# Reading nanobody mutations against a Kosmotoga DUF721 protein

The target is a DUF721 domain-containing protein from Kosmotoga, possibly just one domain of it.

Target sequence: MKWNHQSLDKIFESLSGSNPFFKKLKVLLLQNNWEKIVGTPNAMHTQIENFFDGKLFVSADDGVWLNELRMREKEILKRIHEELHGDFVRKIIFIPKKSK

Its site combines a helical surface with a neighbouring strand. The binder is a 126-residue nanobody.

Starting design: DVQLVESGGGLVQAGGSLRLSCAASGFTLSDADIYWGRQAPGKGREWVSGIIGSGGITAYASSVKGRFTISRDNAKNTLYLQMNNLKPEDTALYYCVKIFLPDDGSGRLRIRPQYWGQGTQVTVSS

Folding the sequences together gives this model.
């Protein structure tokens, strides 16, 4: 029985501790696949802003979108875990989009 | 202006080899974090191999480790991907990406638009 997804995940975890490249790579995979992860409507109204200490900070256009996204955090987090093959992102913090 | 131009793709039989090039302009390649990614038809984008900054630390996806070698020529400001023992599953559009994720010194990565090349097609026939 092959465990290709878990093998890749173990490689990422092993190299992340000694090589900052893989932290950056995982964040870029989220950015590049954001629409796939959250769906087109959500992607059009959100933007990944930063990542810190397992937390992904995501801005949204207005309060209605913010409330909707917060209610769906567990679903979105599950899709992120599937895309990255692990729990690199442990929490999503939805914030208002800044002007400028 | 940052630009990345890939070349060297083509049609090759399984077991064959190709060398891809990524010509960089607008920045010094030896100081950059850069990687090769690929996208097969109907699939998401995946990373293949990367090289970090002046230290030259390299990394490979498990599916290509031992078959692909990333390198750079700083005099030509060009990134290379040597692909050996090619398999049909390596068929994809290959592109290079300059990573721009500034660390503010606290371990916080700020996400910015990344610089992409147009890509070069690699097709591996059985």
């Amino acid at each position: 029985m092959k465990w290709n997804h878990q093998s890749l995940d173990k490689i990422f975890e092993s190299l992340s501790g000694s090589n900052p490249f893989f932290k950056k790579l995982k964040v870029l995979l989220l950015q590049n696949n954001w629409e796939k992860i959250v769906g087109t409507p959500n992607a059009m109204h959100t933007q990944i802003e930063n990542f810190f200490d397992g937390k992904l900070f995501v801005s949204a256009d207005d309060g209605v979108w913010l409330n909707e996204l917060r209610m769906r955090e567990k679903e979105i987090l599950k899709r992120i875990h599937e895309e990255l093959h692990g729990d690199f992102v442990r929490k999503i913090i939805f914030i208002p989009k800044k002007s400028k | 202006d940052v630009q990345l131009v890939e070349s060297g793709g083509g049609l090759v039989q399984a077991g064959g080899s190709l060398r891809l090039s990524c010509a960089a302009s607008g920045f010094t390649l030896s100081d950059a974090d850069i990687y090769w990614g690929r996208q097969a038809p109907g699939k998401g984008r995946e990373w293949v191999s990367g090289i970090i900054g002046s230290g030259g630390i390299t990394a490979y996806a498990s599916s290509v480790k031992g078959r692909f070698t990333i390198s750079r020529d700083n005099a030509k400001n060009t990134l290379y991907l040597q692909m050996n023992n090619l398999k049909p599953e390596d068929t994809a559009l290959y592109y290079c990406v300059k990573i721009f994720l500034p660390d503010d010194g606290s371990g916080r990565l700020r996400i910015r638009p990344q610089y992409w090349g147009q890509g070069t097609q690699v097709t591996v026939s059985s």

Numbering is sequential along each chain, with no antibody scheme applied. Initially, binder Y35, W47, I52 and A59 gather around target F21 in the helical region. The binder's third complementarity-determining loop, CDR3, reaches from helical K23–Q31 to strand residues E49–F52 of the target.

Every structure and every verdict on binding here comes from computer modelling, not measurement. Each round mutates the incumbent, the best design so far.

## Round 1

How does the variant with D33→K, I52→L and L101→R stack up against the incumbent on predicted binding?

Result: Far behind it, with no reliable pose. Binder D33 in CDR1 originally forms a salt bridge with target K24, while L101 lies against that lysine and target V27 and L28. Positive charges at both positions may repel K24. The CDR2 change beside target F21 could also contribute.

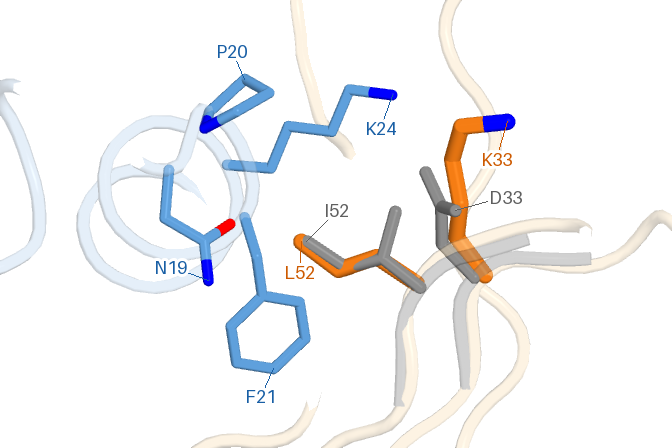
I52→L and D33→K on the earlier pose near target F21 and K24, with old side chains gray, new ones orange and target residues blue. In every panel, a dashed line is a polar contact in that particular model; only those that persist from model to model count as bonds in the text.

## Round 2

Is predicted binding increased, decreased or unchanged by G107→R with I111→V?

Result: Greatly decreased, and the placement is uncertain. In the incumbent's CDR3, the G107 backbone hydrogen-bonds to target K23, and I111 bridges target V27, Q31 and the strand. Arginine may repel K23, and the shorter valine may fill that space poorly.

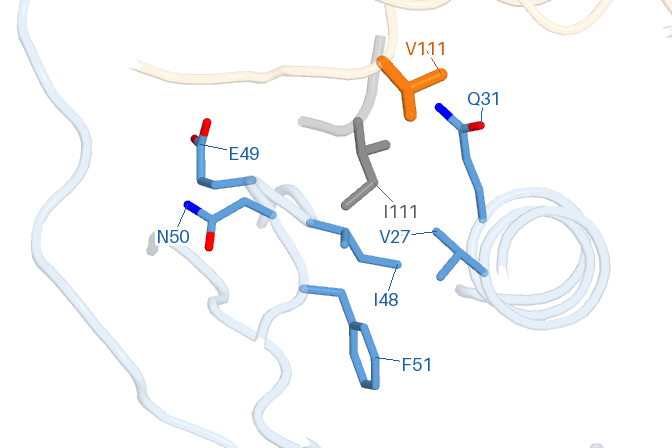
I111→V on the earlier pose, among target V27, Q31 and I48–F51.

## Round 3

Is the variant with I57→S and V97→Q predicted to bind worse than the incumbent?

Result: No, better, and it becomes the incumbent. Binder I57 in CDR2 only grazes target N19, and neither serine there nor either residue at 97 makes steady contact. Binder D33 gains packing on target F21, while binder R112 loses a backbone hydrogen bond to target Q31. These contacts leave the gain unexplained.

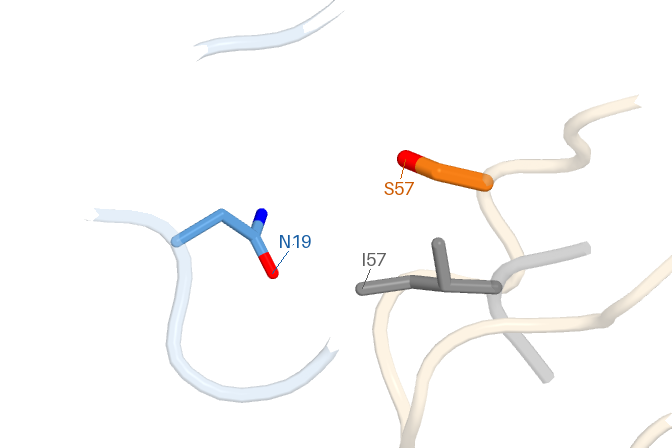
I57→S beside target N19.

## Round 4

What is the expected affinity change for S106→I, G107→R and L109→M together?

Result: A large decrease, without a dependable pose. Binder S106 starts out skimming target F52. Binder L109 rests on target K23, K24 and V27 and pairs its backbone with target F51. Crowding this CDR3 stretch may disrupt that pairing, though no single mutation can be blamed.

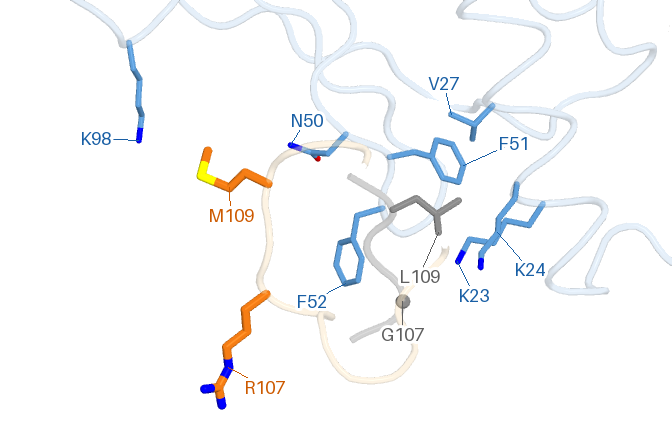
L109→M and G107→R on the earlier pose, near target K23, V27, F51 and F52.

## Round 5

Where does predicted binding stand against the incumbent after D33→E, G107→L and R108→K?

Result: Far behind, with no trustworthy arrangement. In the incumbent, R108 hydrogen-bonds to target N50 and lies against target F52. Lysine keeps the charge but lacks the flat guanidinium group that may suit this surface. Lengthening binder 33 beside target F21, or enlarging 107 beside target K23, could also hurt.

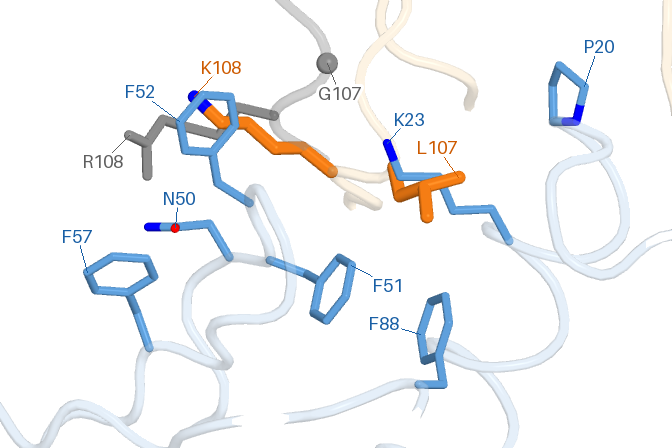
G107→L and R108→K on the earlier pose, near target K23, N50 and F52.

## Round 6

Do I99→V, G107→Y and L109→H together raise, lower or preserve predicted binding?

Result: They lower it sharply, leaving the pose unresolved. Binder I99 in CDR3 normally contacts target F21, K24 and L28. Valine shortens that reach, tyrosine adds bulk near target K23, and histidine brings polarity against target V27. Any of these might be responsible.

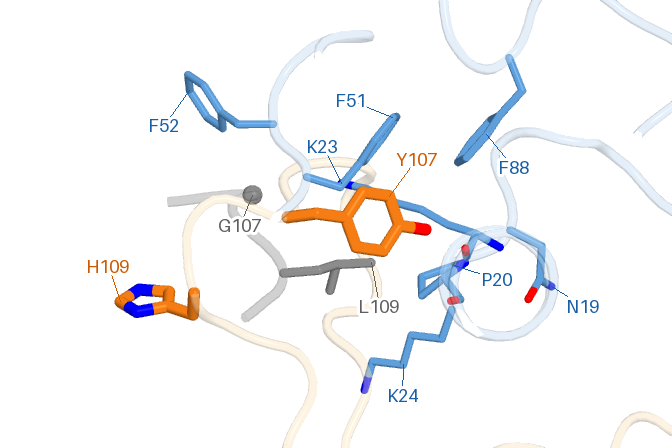
G107→Y and L109→H on the earlier pose, near target K23, K24, F51 and F52.

## Round 7

Does modelled binding get worse with I52→D, L101→Y and L109→I?

Result: No, it improves, and all three carry forward. The pose shifts. Binder I109 keeps leucine's contacts and adds packing on target F51, perhaps because its branched shape suits the strand. Binder D52 retains target F21 but loses F22, and Y101 gives up leucine's steady contacts. Binder Y35 and S57 gain contact with F21 as I99 loses it. Credit belongs to the combination.

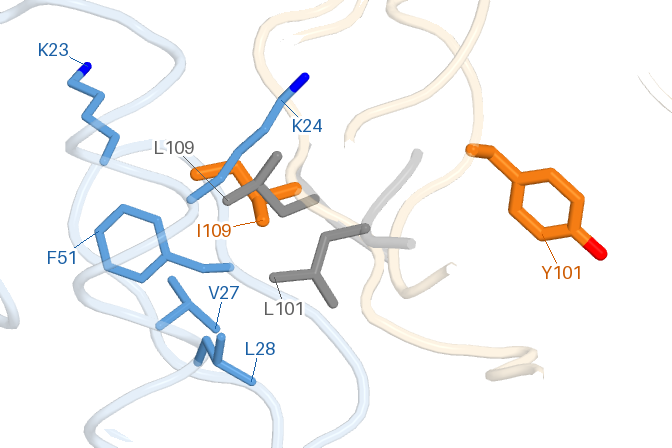
L109→I and L101→Y beside target K23, K24, V27, L28 and F51.

## Round 8

What affinity change is expected from A59→T?

Result: None to speak of, so the incumbent stays. In CDR2, threonine extends alanine's contact with target F21 to F22. Binder R112 and Q114 lose contacts with target Q47 and Q31 respectively, possibly offsetting any benefit.

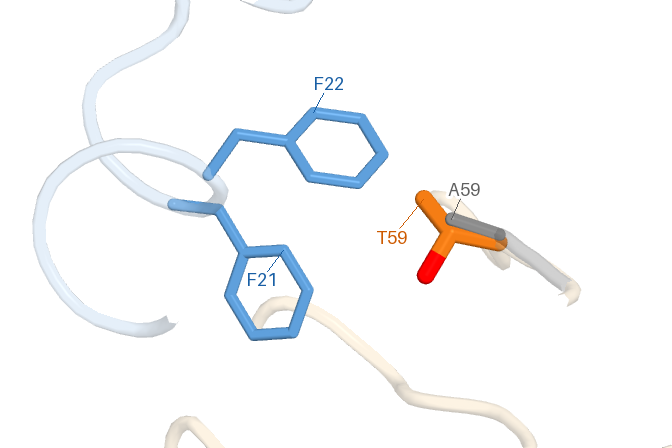
A59→T near target F21 and F22, with the old binder laid onto the new pose.

## Round 9

How does R112→G compare with the incumbent on predicted binding?

Result: Ahead of it, making this the new incumbent. Glycine surrenders arginine's salt bridge with target E49 and its packing on target Q47. However, binder R108 gains target F57, binder I111 gains target L28, and the backbone of framework G44 hydrogen-bonds to target N4, though some other contacts go. A more flexible CDR3 may let the whole nanobody settle better.

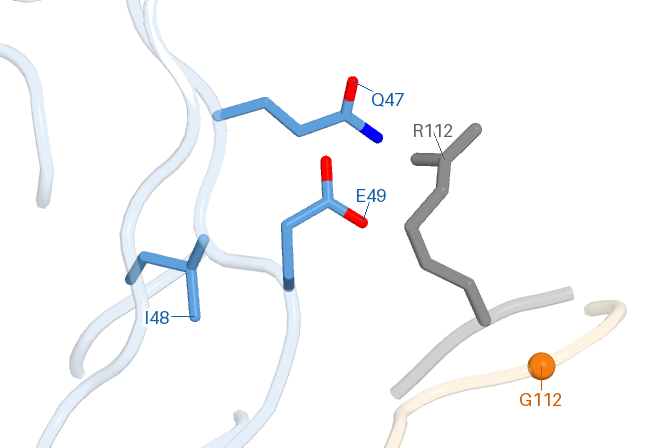
R112→G beside target Q47, I48 and E49.

## Round 10

Is the predicted effect of T58→A with G105→S an increase, a decrease or no change?

Result: Essentially no change, and neither is kept. Binder 58 in CDR2 only brushes target F21 and F22 before and after, and 105 in CDR3 makes no lasting contact either way. Binder R108 loses target F57 at little apparent cost.

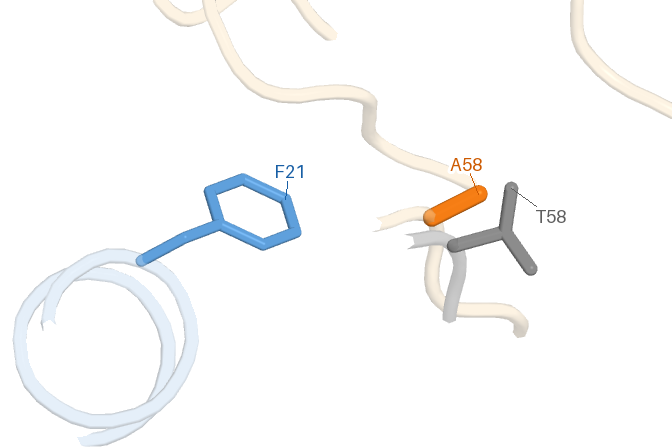
T58→A near target F21.

## Round 11

Is T58→A alone predicted to bind worse than the incumbent?

Result: No, about equally, and the incumbent stands. Both side chains sit at the fringe of target F21 and F22, so threonine's hydroxyl and methyl groups seem dispensable.

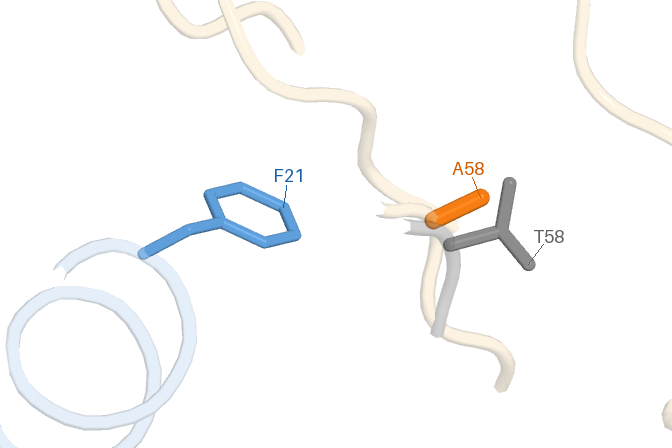
T58→A beside target F21.

## Round 12

How is affinity expected to change with R108→Y and I111→M?

Result: It falls steeply. Binder Y108 still covers target N50, F52 and F57 but lacks arginine's hydrogen bond to N50. Binder M111 keeps target V27 but trades L28 and Q31 for I48 and E49, gaining a backbone bond to E49. The lost side-chain hydrogen bond, the reduced helix contact or both may explain the drop.

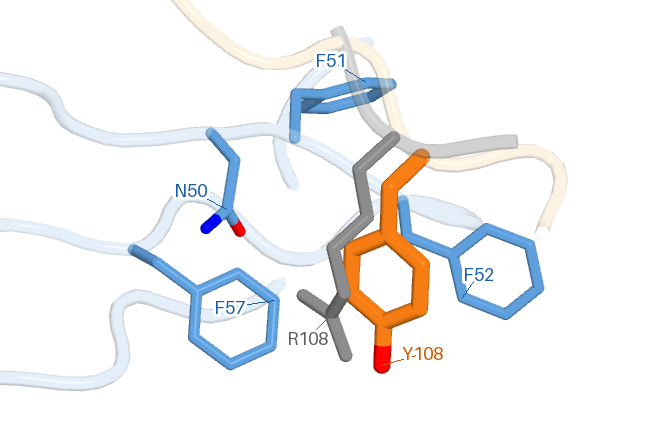
R108→Y against target N50, F51, F52 and F57.

## Round 13

How does the variant with I51→V and I109→S fare against the incumbent in predicted binding?

Result: Far behind, with no convincing pose. Binder I51 in CDR2 is only marginally near target F21, whereas I109 nestles among target K23, K24, V27 and F51. Placing a small, polar serine there is the likelier cause, although it is not tested alone.

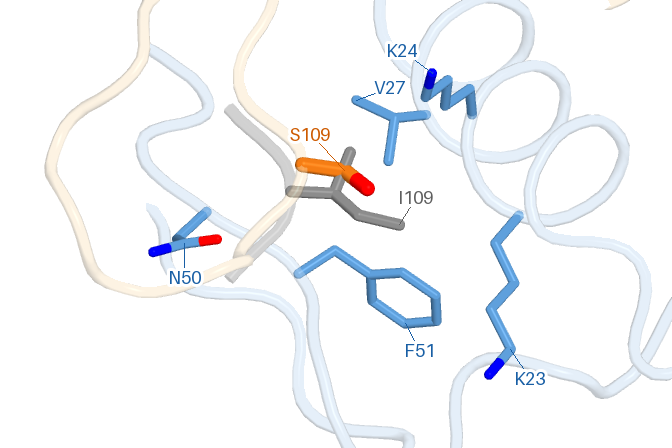
I109→S among target K23, K24, V27, N50 and F51.

## Round 14

Do D31→K, T58→A and P102→N leave predicted binding increased, decreased or unchanged?

Result: Decreased. Binder 31 in CDR1 and 102 in CDR3 make no steady contact before or after, and 58 loses its faint ones. CDR3 gains contacts, but framework G44, E46 and W47 let go of target N4, Q6 and I11 respectively. Since T58→A alone is neutral, the charge reversal or loss of proline's rigidity may act indirectly.

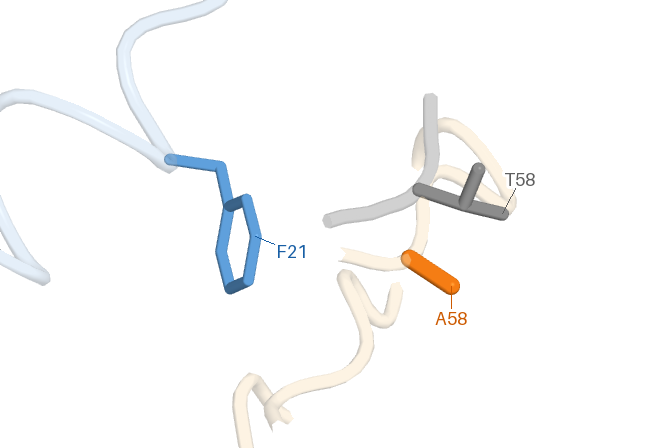
T58→A in the vicinity of target F21.

## Round 15

Is predicted binding worse with Y101→L, R108→G and I111→F?

Result: Yes, far worse. Binder 101 contacts target K24 as either residue, and F111 keeps isoleucine's contacts while adding target I48 and a backbone bond to E49. Glycine at 108 forfeits the bond to target N50 and the packing on F52 and F57, a plausible cause. Binder I109 also loses its packing on target F51.

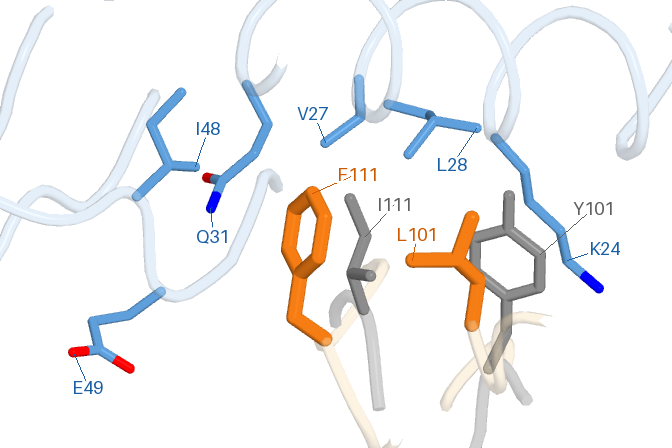
I111→F and Y101→L near target K24, V27, L28, Q31, I48 and E49.

## Round 16

What should A59→G with I109→L do to predicted affinity?

Result: Decrease it. Binder 59 makes only glancing contacts either way. Leucine keeps the backbone pairing with target F51 but loses the packing against it, echoing round 7. The pose shifts, bringing binder D52 into a salt bridge with target K24 but pulling framework G44 and R45 from target N4 and M1. Either mutation could drive this.

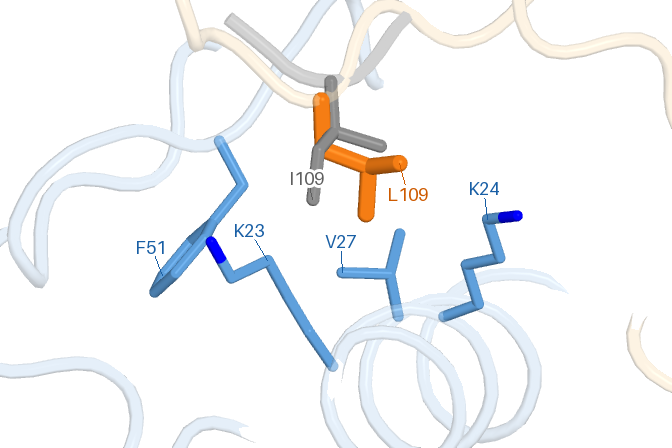
I109→L beside target K23, K24, V27 and F51.

## Round 17

How does G107→E stack up against the incumbent on modelled binding?

Result: Roughly level, and it is not adopted. Where glycine skims target F51 and F52, glutamate rests on F52 and forms a salt bridge with target K23. Binder D104 gains a salt bridge to target K24, while R108 loses target F57. Exposed charge pairs may add little because water competes for them.

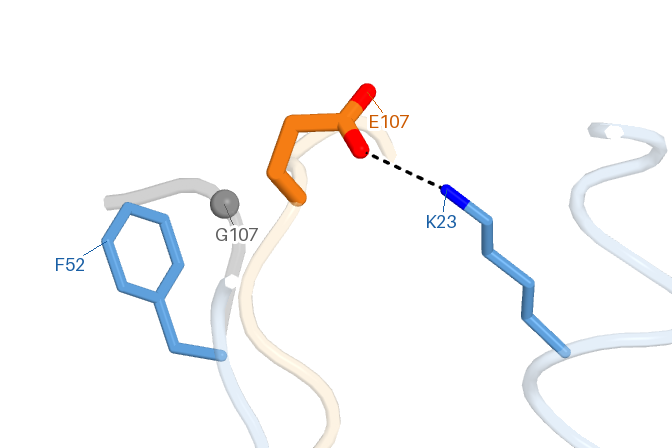
G107→E beside target K23 and F52.

## Round 18

Does S57→F increase predicted binding, decrease it or leave it unchanged?

Result: About unchanged, so serine stays. By now binder S57 hydrogen-bonds to target N19 and contacts target F21 and F22. Phenylalanine lies against those same residues without the hydrogen bond, apparently an even trade.

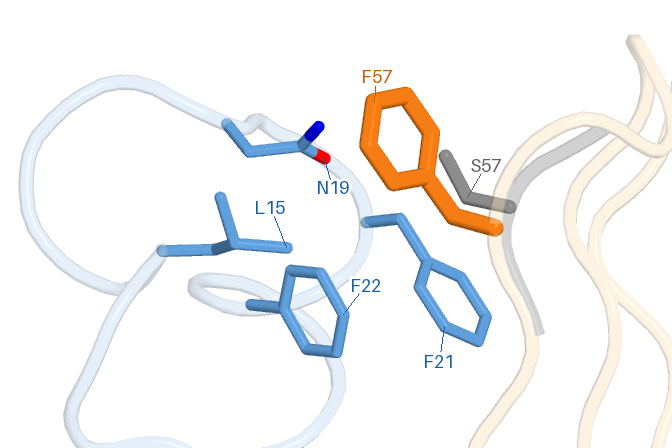
S57→F near target L15, N19, F21 and F22.

## What the predictions favor

The best design comes from round 9 and carries I52→D, I57→S, V97→Q, L101→Y, L109→I and R112→G. Its interface is confidently modelled, and it is predicted to bind far better than the start.

Final design: DVQLVESGGGLVQAGGSLRLSCAASGFTLSDADIYWGRQAPGKGREWVSGIDGSGGSTAYASSVKGRFTISRDNAKNTLYLQMNNLKPEDTALYYCQKIFYPDDGSGRIRIGPQYWGQGTQVTVSS

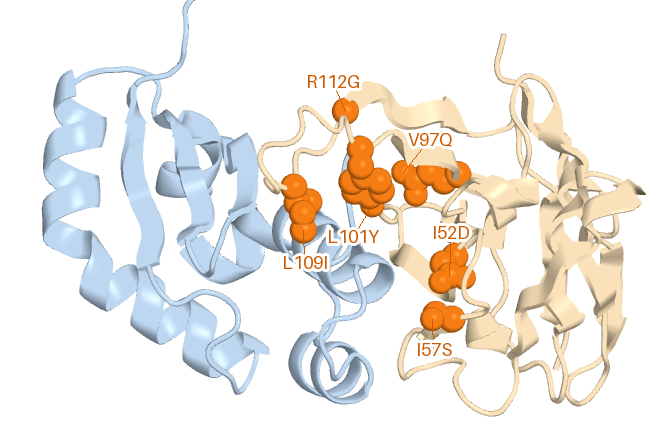
The final complex, with the target pale blue, the binder pale orange and side chains that differ from the start as orange spheres.

The predictions favor a CDR3 that spans helix and strand: arginine at binder 108 against target N50, F52 and F57, isoleucine at 109 between the helix and F51, and isoleucine at 111 against V27, L28 and Q31. These preferences are inferred from combined mutations. The clearest isolated gain is glycine at 112, despite the salt bridge it removes.

Around them, binder D33 pairs with target K24, binder D52 and S57 border target F21, and binder Y35, W47 and I99 supply hydrophobic contact with the helical region. Framework residues 44–47 hold the target's N-terminal segment. Binder 57, 58, 59 and 107 each tolerate a substitution without predicted benefit.

The predictions argue against combinations that add positive charge near target K23 and K24, replace binder R108 or put a polar residue at 109. Extra contacts alone do not ensure better predicted binding.